Client: The target is a 3-hydroxyacyl-ACP dehydratase from unclassified Flavobacteriales.

Target sequence: MLINDFFTISDVNNEEGTIEAKIQLNASHQIFEGHFPENPITPGVVQIQIVKEIIESVLERTCLLKEMGRCKFMAILNPNENKEINIVLKHSIEDDILKISAQGSSIDKSVTFFKFNAKYA

Starting minibinder: DIRFTFRSFSVSDILEFLKELHEEYPEIYEKIRKELKEGGKTEETEERALEFQQIMAEIYIKRQR

Predicted starting complex, target first:
């Protein structure tokens, strides 16, 4: 698990089908040693996993990724440049399938790091 | 009819995935490292790293089956 090791949730709310979370990244984490030794870049698969773990923590359920669509990485997330980031998750449940629209951005929202849609069982 | 299923993705799983990815795509990996060593974040470096992120995500999604 990445939560409380790679990242921590510093602020979170869940209102009207929208989770808004601020998270802090551990720039000294072992994951960055090979990605990249010269300068850290948060791997795309780590960003995807962070979203899953936020959902599981806030909604207090296990989530199994079933589908992912429209996955775009739009800017590089260097934890030394953005130690804290904002994550917005629009969520709904249909027939026990959790549908998520996810976006991660800088705190001032001037930079978008990723967007994707996903379905979890 | 197989749906991909994501069970567990531990830190060790992520490290192994990244190691395999870097070994499978060594030219883009080493190019990014060289560019970062030479002073870092040009627009070209960022574009190359974002391309690598897309490749990574596509492989990850396919492996969830």
């Amino acid at each position: 698990m990445l939560i409380n090791d790679f990242f921590t949730i510093s602020d979170v709310n869940n209102e009207e089908g929208t989770i808004e979370a601020k998270i802090q990244l551990n720039a000294s984490h072992q994951i960055f040693e090979g990605h990249f030794p010269e300068n850290p870049i948060t791997p795309g698969v780590v960003q995807i996993q962070i979203v899953k773990e936020i959902i599981e923590s806030v909604l207090e359920r296990t989530c199994l990724l079933k589908e992912m669509g429209r996955c775009k990485f739009m800017a590089i997330l260097n934890p030394n440049e953005n130690k804290e980031i904002n994550i917005v998750l629009k969520h709904s449940i249909e027939d026990d399938i959790l549908k998520i629209s996810a976006q991660g951005s800088s705190i001032d929202k001037s930079v978008t790091f990723f967007k994707f849609n996903a379905k979890y069982a | 009819d197989i749906r991909f299923t994501f069970r567990s993705f531990s830190v060790s799983d992520i490290l192994e995935f990244l190691k395999e990815l870097h070994e499978e795509y060594p030219e883009i990996y080493e190019k990014i490292r060289k560019e970062l060593k030479e002073g870092g974040k040009t627009e070209e470096t960022e574009e190359r790293a974002l391309e690598f992120q897309q490749i990574m995500a596509e492989i990850y999604i396919k492996r969830q089956r």

Consultant: Every structure and binding outcome here is a computed prediction, with nothing measured.

Client: The first trial is F6→L + L36→V + Q53→E. The binder's F6 has no stable contact, and L36 rests on target F36 and N39. Q53 hydrogen-bonds to the backbone of target T42 and G44 and touches P43 and F73. Is this variant a stronger binder?

Consultant: No, it is predicted to be equivalent, so the starting design remains the parent. V36 keeps both partners, while E53 still bonds to target G44 and adds H35. Similar polar contacts may explain the tie.

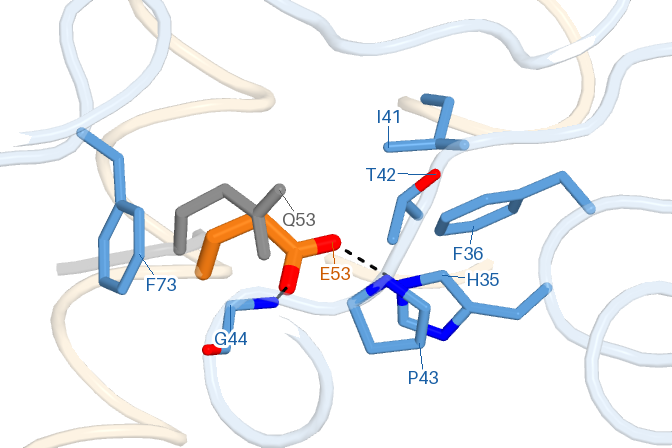
Q53→E near target H35, T42 and G44, with the old side chain gray, the new one orange and target residues blue. The close-ups each come from a single predicted structure, whose polar contacts are dashed; the text counts only contacts that most of the models share.

Client: Next is Q53→W + Y60→F, both in the third helix, where Y60 lies against target V45 and I48. Does binding rise?

Consultant: No, it is predicted to fall. F60 keeps both contacts. W53 touches more of the target but loses the bond to its G44 backbone, suggesting that bulk is a poor substitute for that polar link.

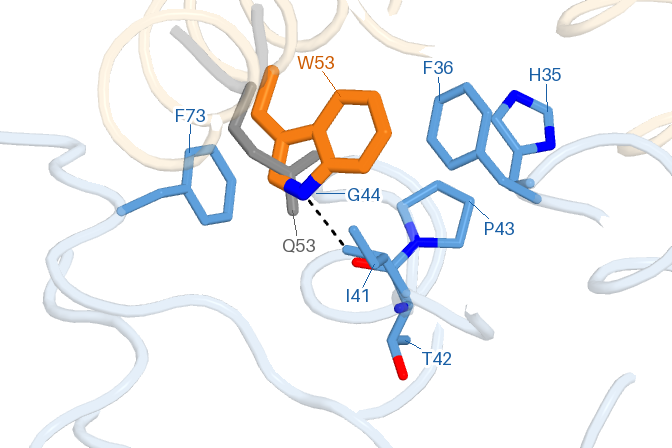
Q53→W among target H35, T42, G44 and F73.

Client: Take F17→V + M56→Y. Both old residues touch target V45, and M56 also covers P43 and G44. Which binds more tightly, variant or parent?

Consultant: The parent, by a wide predicted margin. V17 makes no lasting contact, and Y56 meets target H35 instead. Uncovering the hydrophobic V45 from two sides probably accounts for the loss.

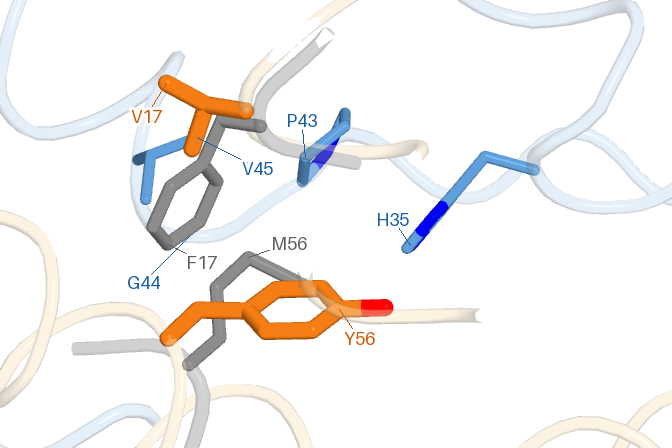
F17→V and M56→Y around target H35, P43 and V45.

Client: Could A49→V + Q53→K + A57→Q boost binding? The alanines flank Q53 in the third helix, touching target I76 and F73 respectively.

Consultant: No, the prediction is a large reduction. V49 adds target I41, Q57 moves to M68 and C71, and K53 makes neither backbone hydrogen bond. An unpaired charge or crowding by the larger side chains could be responsible.

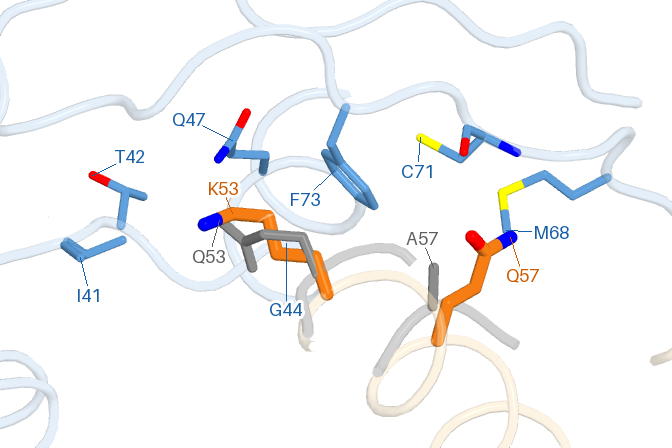
Q53→K and A57→Q near target G44, M68, C71 and F73.

Client: What affinity change is expected for Y29→E + R33→K, in the second helix? Y29 bonds to the target's G34 backbone, R33 forms a salt bridge with its E38, and both lean on its F36.

Consultant: A decrease is expected. Both new residues still touch target F36, but the hydrogen bond and salt bridge disappear. Lysine retains the charge, yet may lack the reach and geometry that arginine offers here.

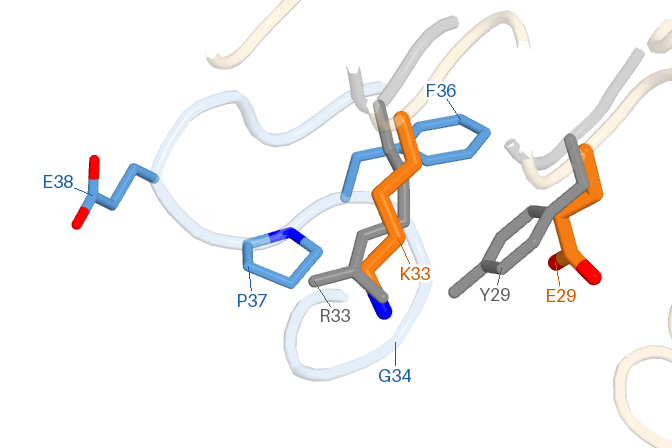
Y29→E and R33→K beside target G34, F36 and E38.

Client: Is F4→L + H22→R stronger than the parent? F4 has no settled contact, while H22, in the first helix, rests on target H35 and hydrogen-bonds to it.

Consultant: No, the two are modelled as equivalent. L4 stays unengaged and R22 only grazes target G34. The histidine pairing therefore seems dispensable.

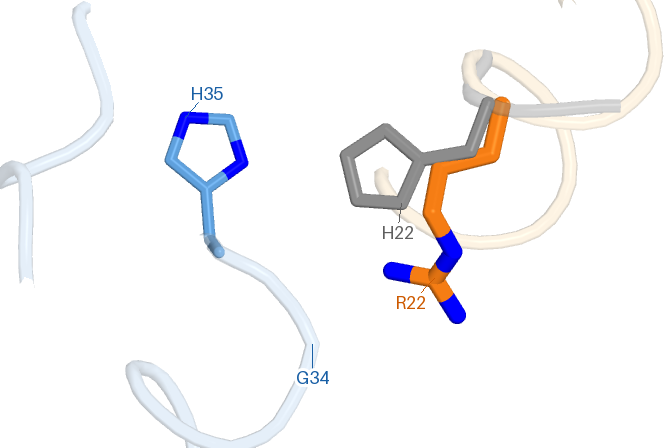
H22→R near target G34 and H35.

Client: Does binding rise after F9→T + E46→I + M56→Y? F9 touches target V45 and Q49, E46 bonds to the target's I76 backbone, and M56 covers its P43 to V45 stretch.

Consultant: No, predicted binding falls. T9 keeps only target Q49, I46 cannot make the side-chain hydrogen bond, and Y56 again turns to target H35. Both trials with Y56 lose ground, hinting that flexible methionine fits better, though neither tests it alone.

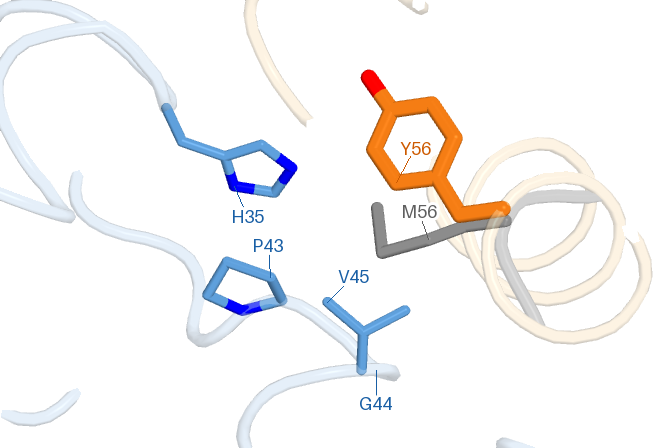
M56→Y near target H35, P43, G44 and V45.

Client: Compare R3→L + I32→Y with the parent. R3 has no regular partner, and I32 sits against target F36. Which binds more tightly?

Consultant: The parent is predicted to be far tighter. L3 remains unengaged. Y32 adds target I41, but the binder's L36 loses target F36. The larger ring may disturb its neighbours, although these modest contact changes hardly explain so large a drop.

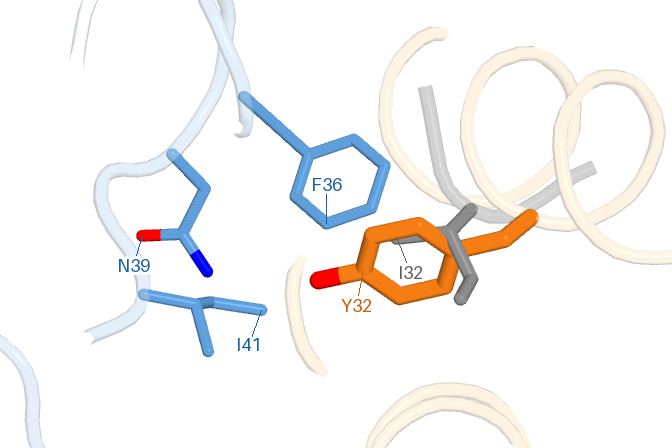
I32→Y beside target F36, N39 and I41.

Client: Could F9→L + I61→L boost binding? F9 touches target V45 and Q49 from a loop, and I61 touches target M68 from the third helix.

Consultant: No, predicted binding stays level. L9 gives up target V45 but holds Q49, adding a bond through its own backbone, and L61 keeps target M68. Position 9 apparently needs no aromatic ring.

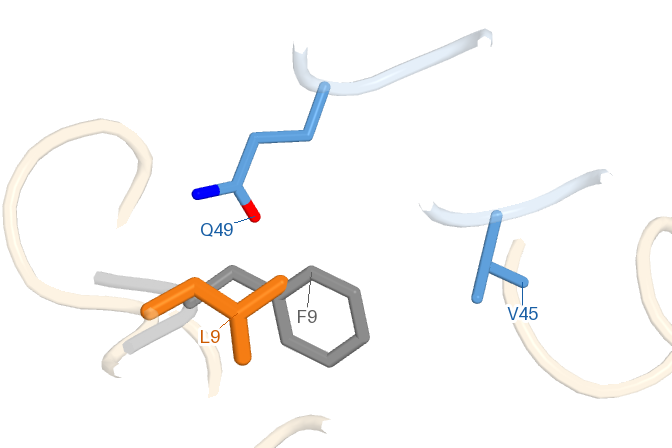
F9→L beside target V45 and Q49.

Client: What change is expected for K41→M + Q53→N + I61→V? K41, in a loop, forms a salt bridge with target E81. Q53 bonds to the target's T42 and G44 backbone, and I61 touches its M68.

Consultant: An increase is expected, and this variant becomes the parent. M41 trades the salt bridge for contact with target I41 and I76. The shorter N53 keeps the bond to target G44, and V61 still reaches target M68. Covering two isoleucines with a nonpolar chain is a plausible gain, but the three replacements cannot be credited separately.

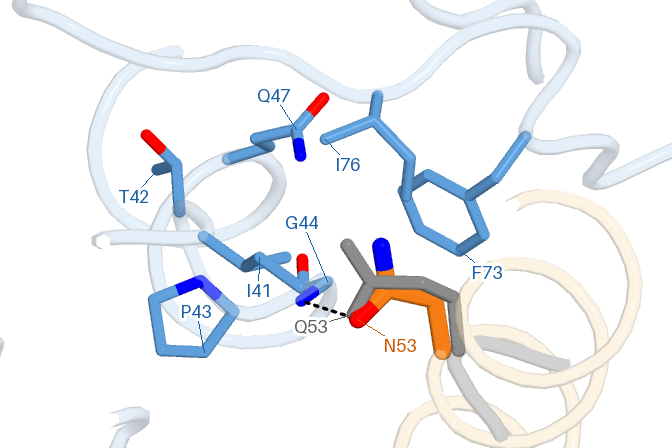
Q53→N among target T42, P43, G44 and F73.

Client: Is F9→V + R65→Q stronger than that parent? F9 still touches target V45 and Q49, while the terminal R65 only brushes target K66, E67 and M68.

Consultant: Yes, it is predicted to be stronger, and it becomes the parent. V9 keeps target Q49 and forms a backbone-to-backbone hydrogen bond with target M1. Q65 bonds to the target's K66 backbone, and the binder's Y60 gains a bond to target Q49. These polar links may secure the edges of the interface, with either replacement contributing.

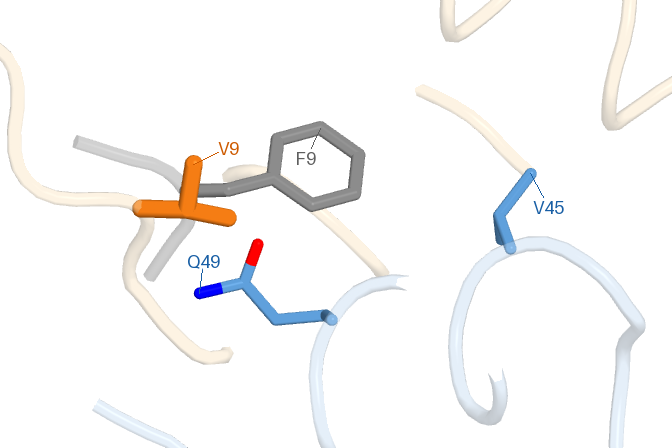
F9→V beside target V45 and Q49.

Client: Does binding rise with R7→E + Y60→F? R7 has no persistent contact. Y60 lies on target V45 and I48 and now bonds to Q49.

Consultant: No, it stays flat in the prediction, so the parent stands. E7 only skims the target, and F60 keeps both hydrophobic contacts without the hydrogen bond. The ring seems to matter more than the hydroxyl, which also points toward W53 as the earlier problem.

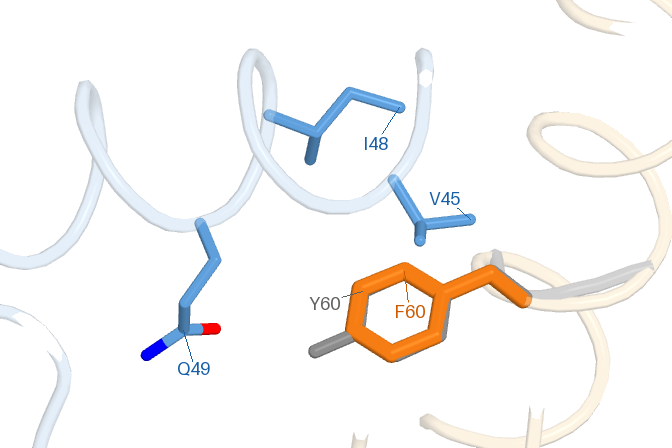
Y60→F beside target V45, I48 and Q49.

Client: Consider F17→Y + A49→S + L50→A. F17 touches target V45, A49 touches target I76, and L50 spans target F73 through I76. Which binds more tightly, variant or parent?

Consultant: The prediction favors the parent. Y17 holds target V45, but S49 and A50 hardly reach the target, and the binder's M56 slips off target G44 and V45. Stripping nonpolar cover from the F73 to I76 loop is a likely cost.

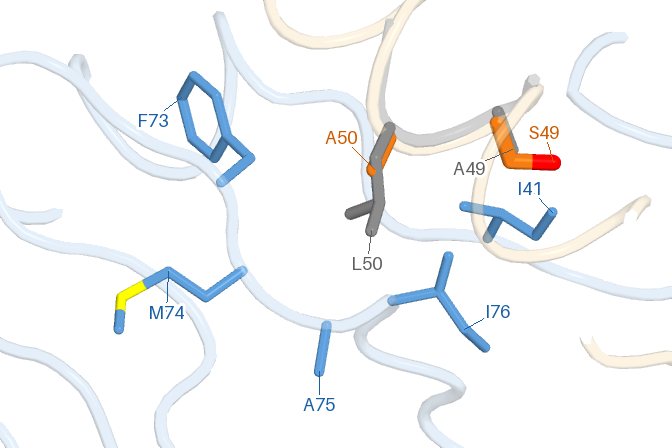
A49→S and L50→A near target I41, F73 and I76.

Client: Could V11→A + L36→V + Y60→E boost binding? V11 touches target H29, L36 touches target F36, E38 and N39, and Y60 covers target V45 and I48.

Consultant: No, a reduction is predicted. A11 makes only glancing contact, V36 retains just target N39, and E60 loses target I48. The binder's R33 also loses its salt bridge. V36 appeared in an earlier tie, so a charge on the hydrophobic patch at position 60 is a reasonable suspect, though unproven.

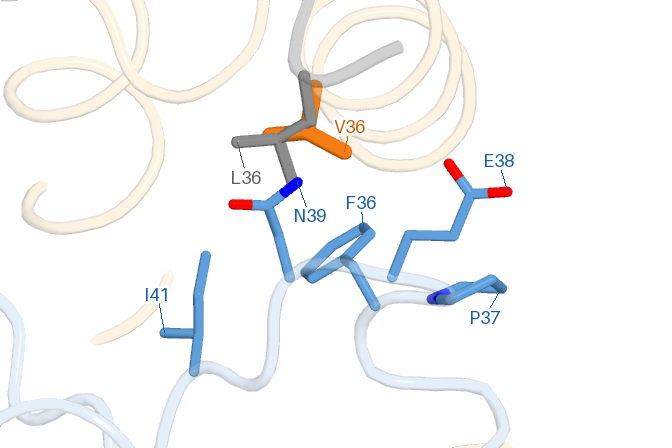
L36→V near target F36, E38 and N39.

Client: What affinity change is expected for I14→L + K31→E? I14, in the first helix, touches target I31, and the binder's K31 has no firm contact.

Consultant: None to speak of is expected. L14 switches to target L2, exchanging one hydrophobic partner for another. E31 stays out of the interface, which probably makes its charge reversal harmless.

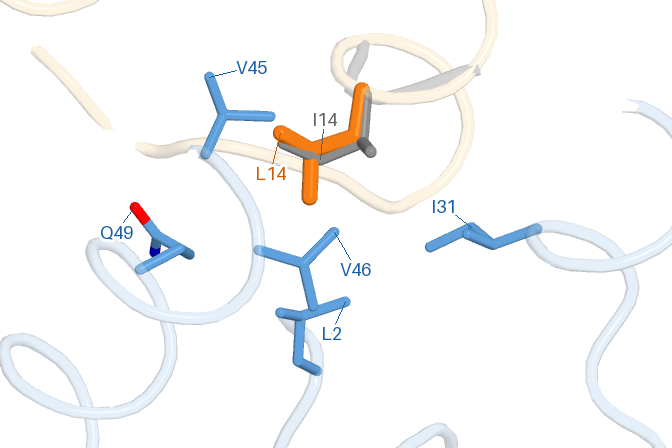
I14→L near target L2 and I31.

Client: Is F17→A + R33→K stronger than the parent? F17 rests on target V45, while R33 touches target F36 and P37 and pairs with E38.

Consultant: No, it is predicted to be weaker. A17 loses its hold on the target, and K33 again fails to bridge to target E38. Both losses echo earlier weakened variants, but their shares cannot be separated.

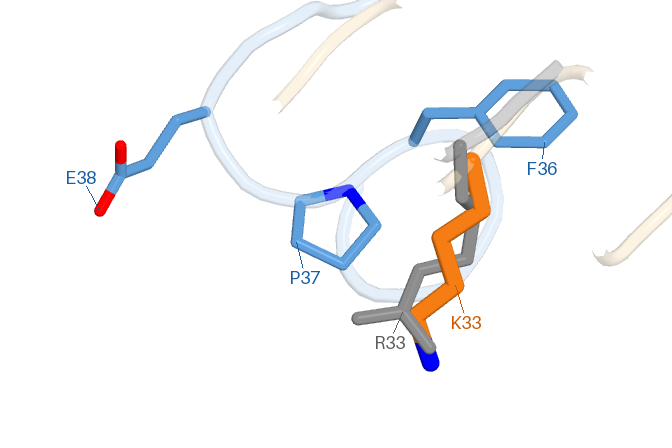
R33→K beside target F36, P37 and E38.

Client: Does binding rise after R7→Q + L50→F + N53→G? R7 is unengaged, L50 spans target F73 through I76, and N53 bonds to the target's G44 backbone and touches its F73.

Consultant: No, computed binding falls. Q7 remains free and F50 keeps leucine's partners, while G53 loses the hydrogen bond and nearly all contact. Glycine also tends to destabilize helices, making it the likeliest cause.

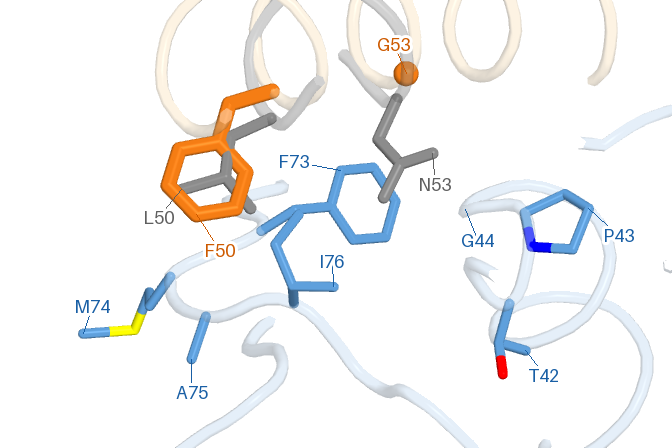
L50→F and N53→G near target G44, F73 and I76.

Client: Compare V9→N + Y29→W + Y60→V with the parent. V9 bonds to the target's M1 backbone and touches its Q49. Y29 engages target G34 and F36, and Y60 engages target V45, I48 and Q49. Which binds more tightly?

Consultant: The parent, by a large predicted margin. N9 keeps its backbone bond and adds a bond to target Q49, and W29 keeps tyrosine's contacts. However, V60 reaches only target V45, and the binder's R33 loses close contact with target P37 and E38. Too little bulk at 60, or too much at 29, may be responsible.

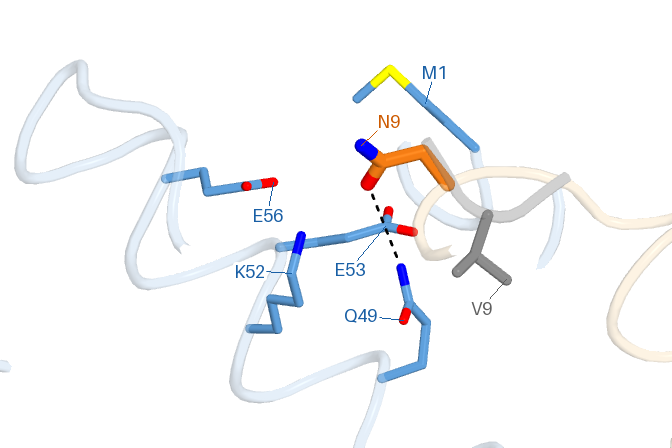
V9→N near target M1 and Q49.

Client: Which design is best overall?

Consultant: The one carrying F9→V + K41→M + Q53→N + I61→V + R65→Q, which is predicted to bind far better than the start and has a confidently modelled interface.

Final sequence: DIRFTFRSVSVSDILEFLKELHEEYPEIYEKIRKELKEGGMTEETEERALEFNQIMAEIYVKRQQ

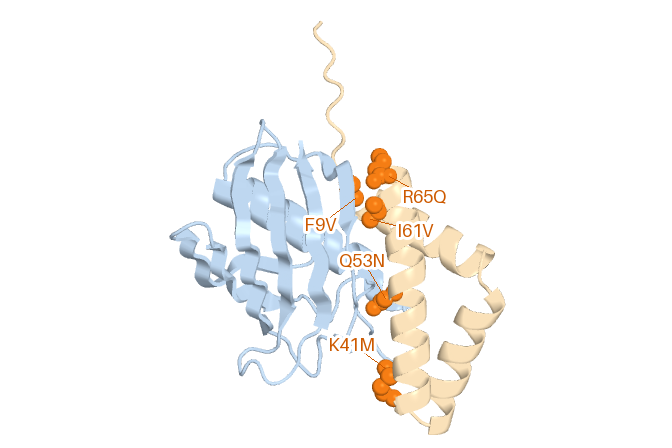
The final complex, with the target pale blue, the binder pale orange and side chains that differ from the start as orange spheres.

Client: What does this target want from a binder?

Consultant: The predictions favor nonpolar cover with well-placed polar links, though every lesson comes from combined replacements. Around target V45 and I48, they favor the binder's F17 and M56 and an aromatic ring at 60. Around target I76, they favor A49, a sizeable hydrophobic residue at 50 and probably methionine at 41. Along the target's G34 to E38 loop, they favor Y29, I32 and an arginine at 33 for the salt bridge.

Position 53 seems to need a modest polar side chain that bonds to the target's G44 backbone, such as asparagine. At the edges, the best design uses V9 and Q65, both bonded to target backbone, while positions 14, 22 and 61 tolerate some change.

The predictions argue against tryptophan, lysine or glycine at 53, tyrosine at 32 or 56, lysine at 33, and shrinking the side chains at 17, 50 or 60 to something small.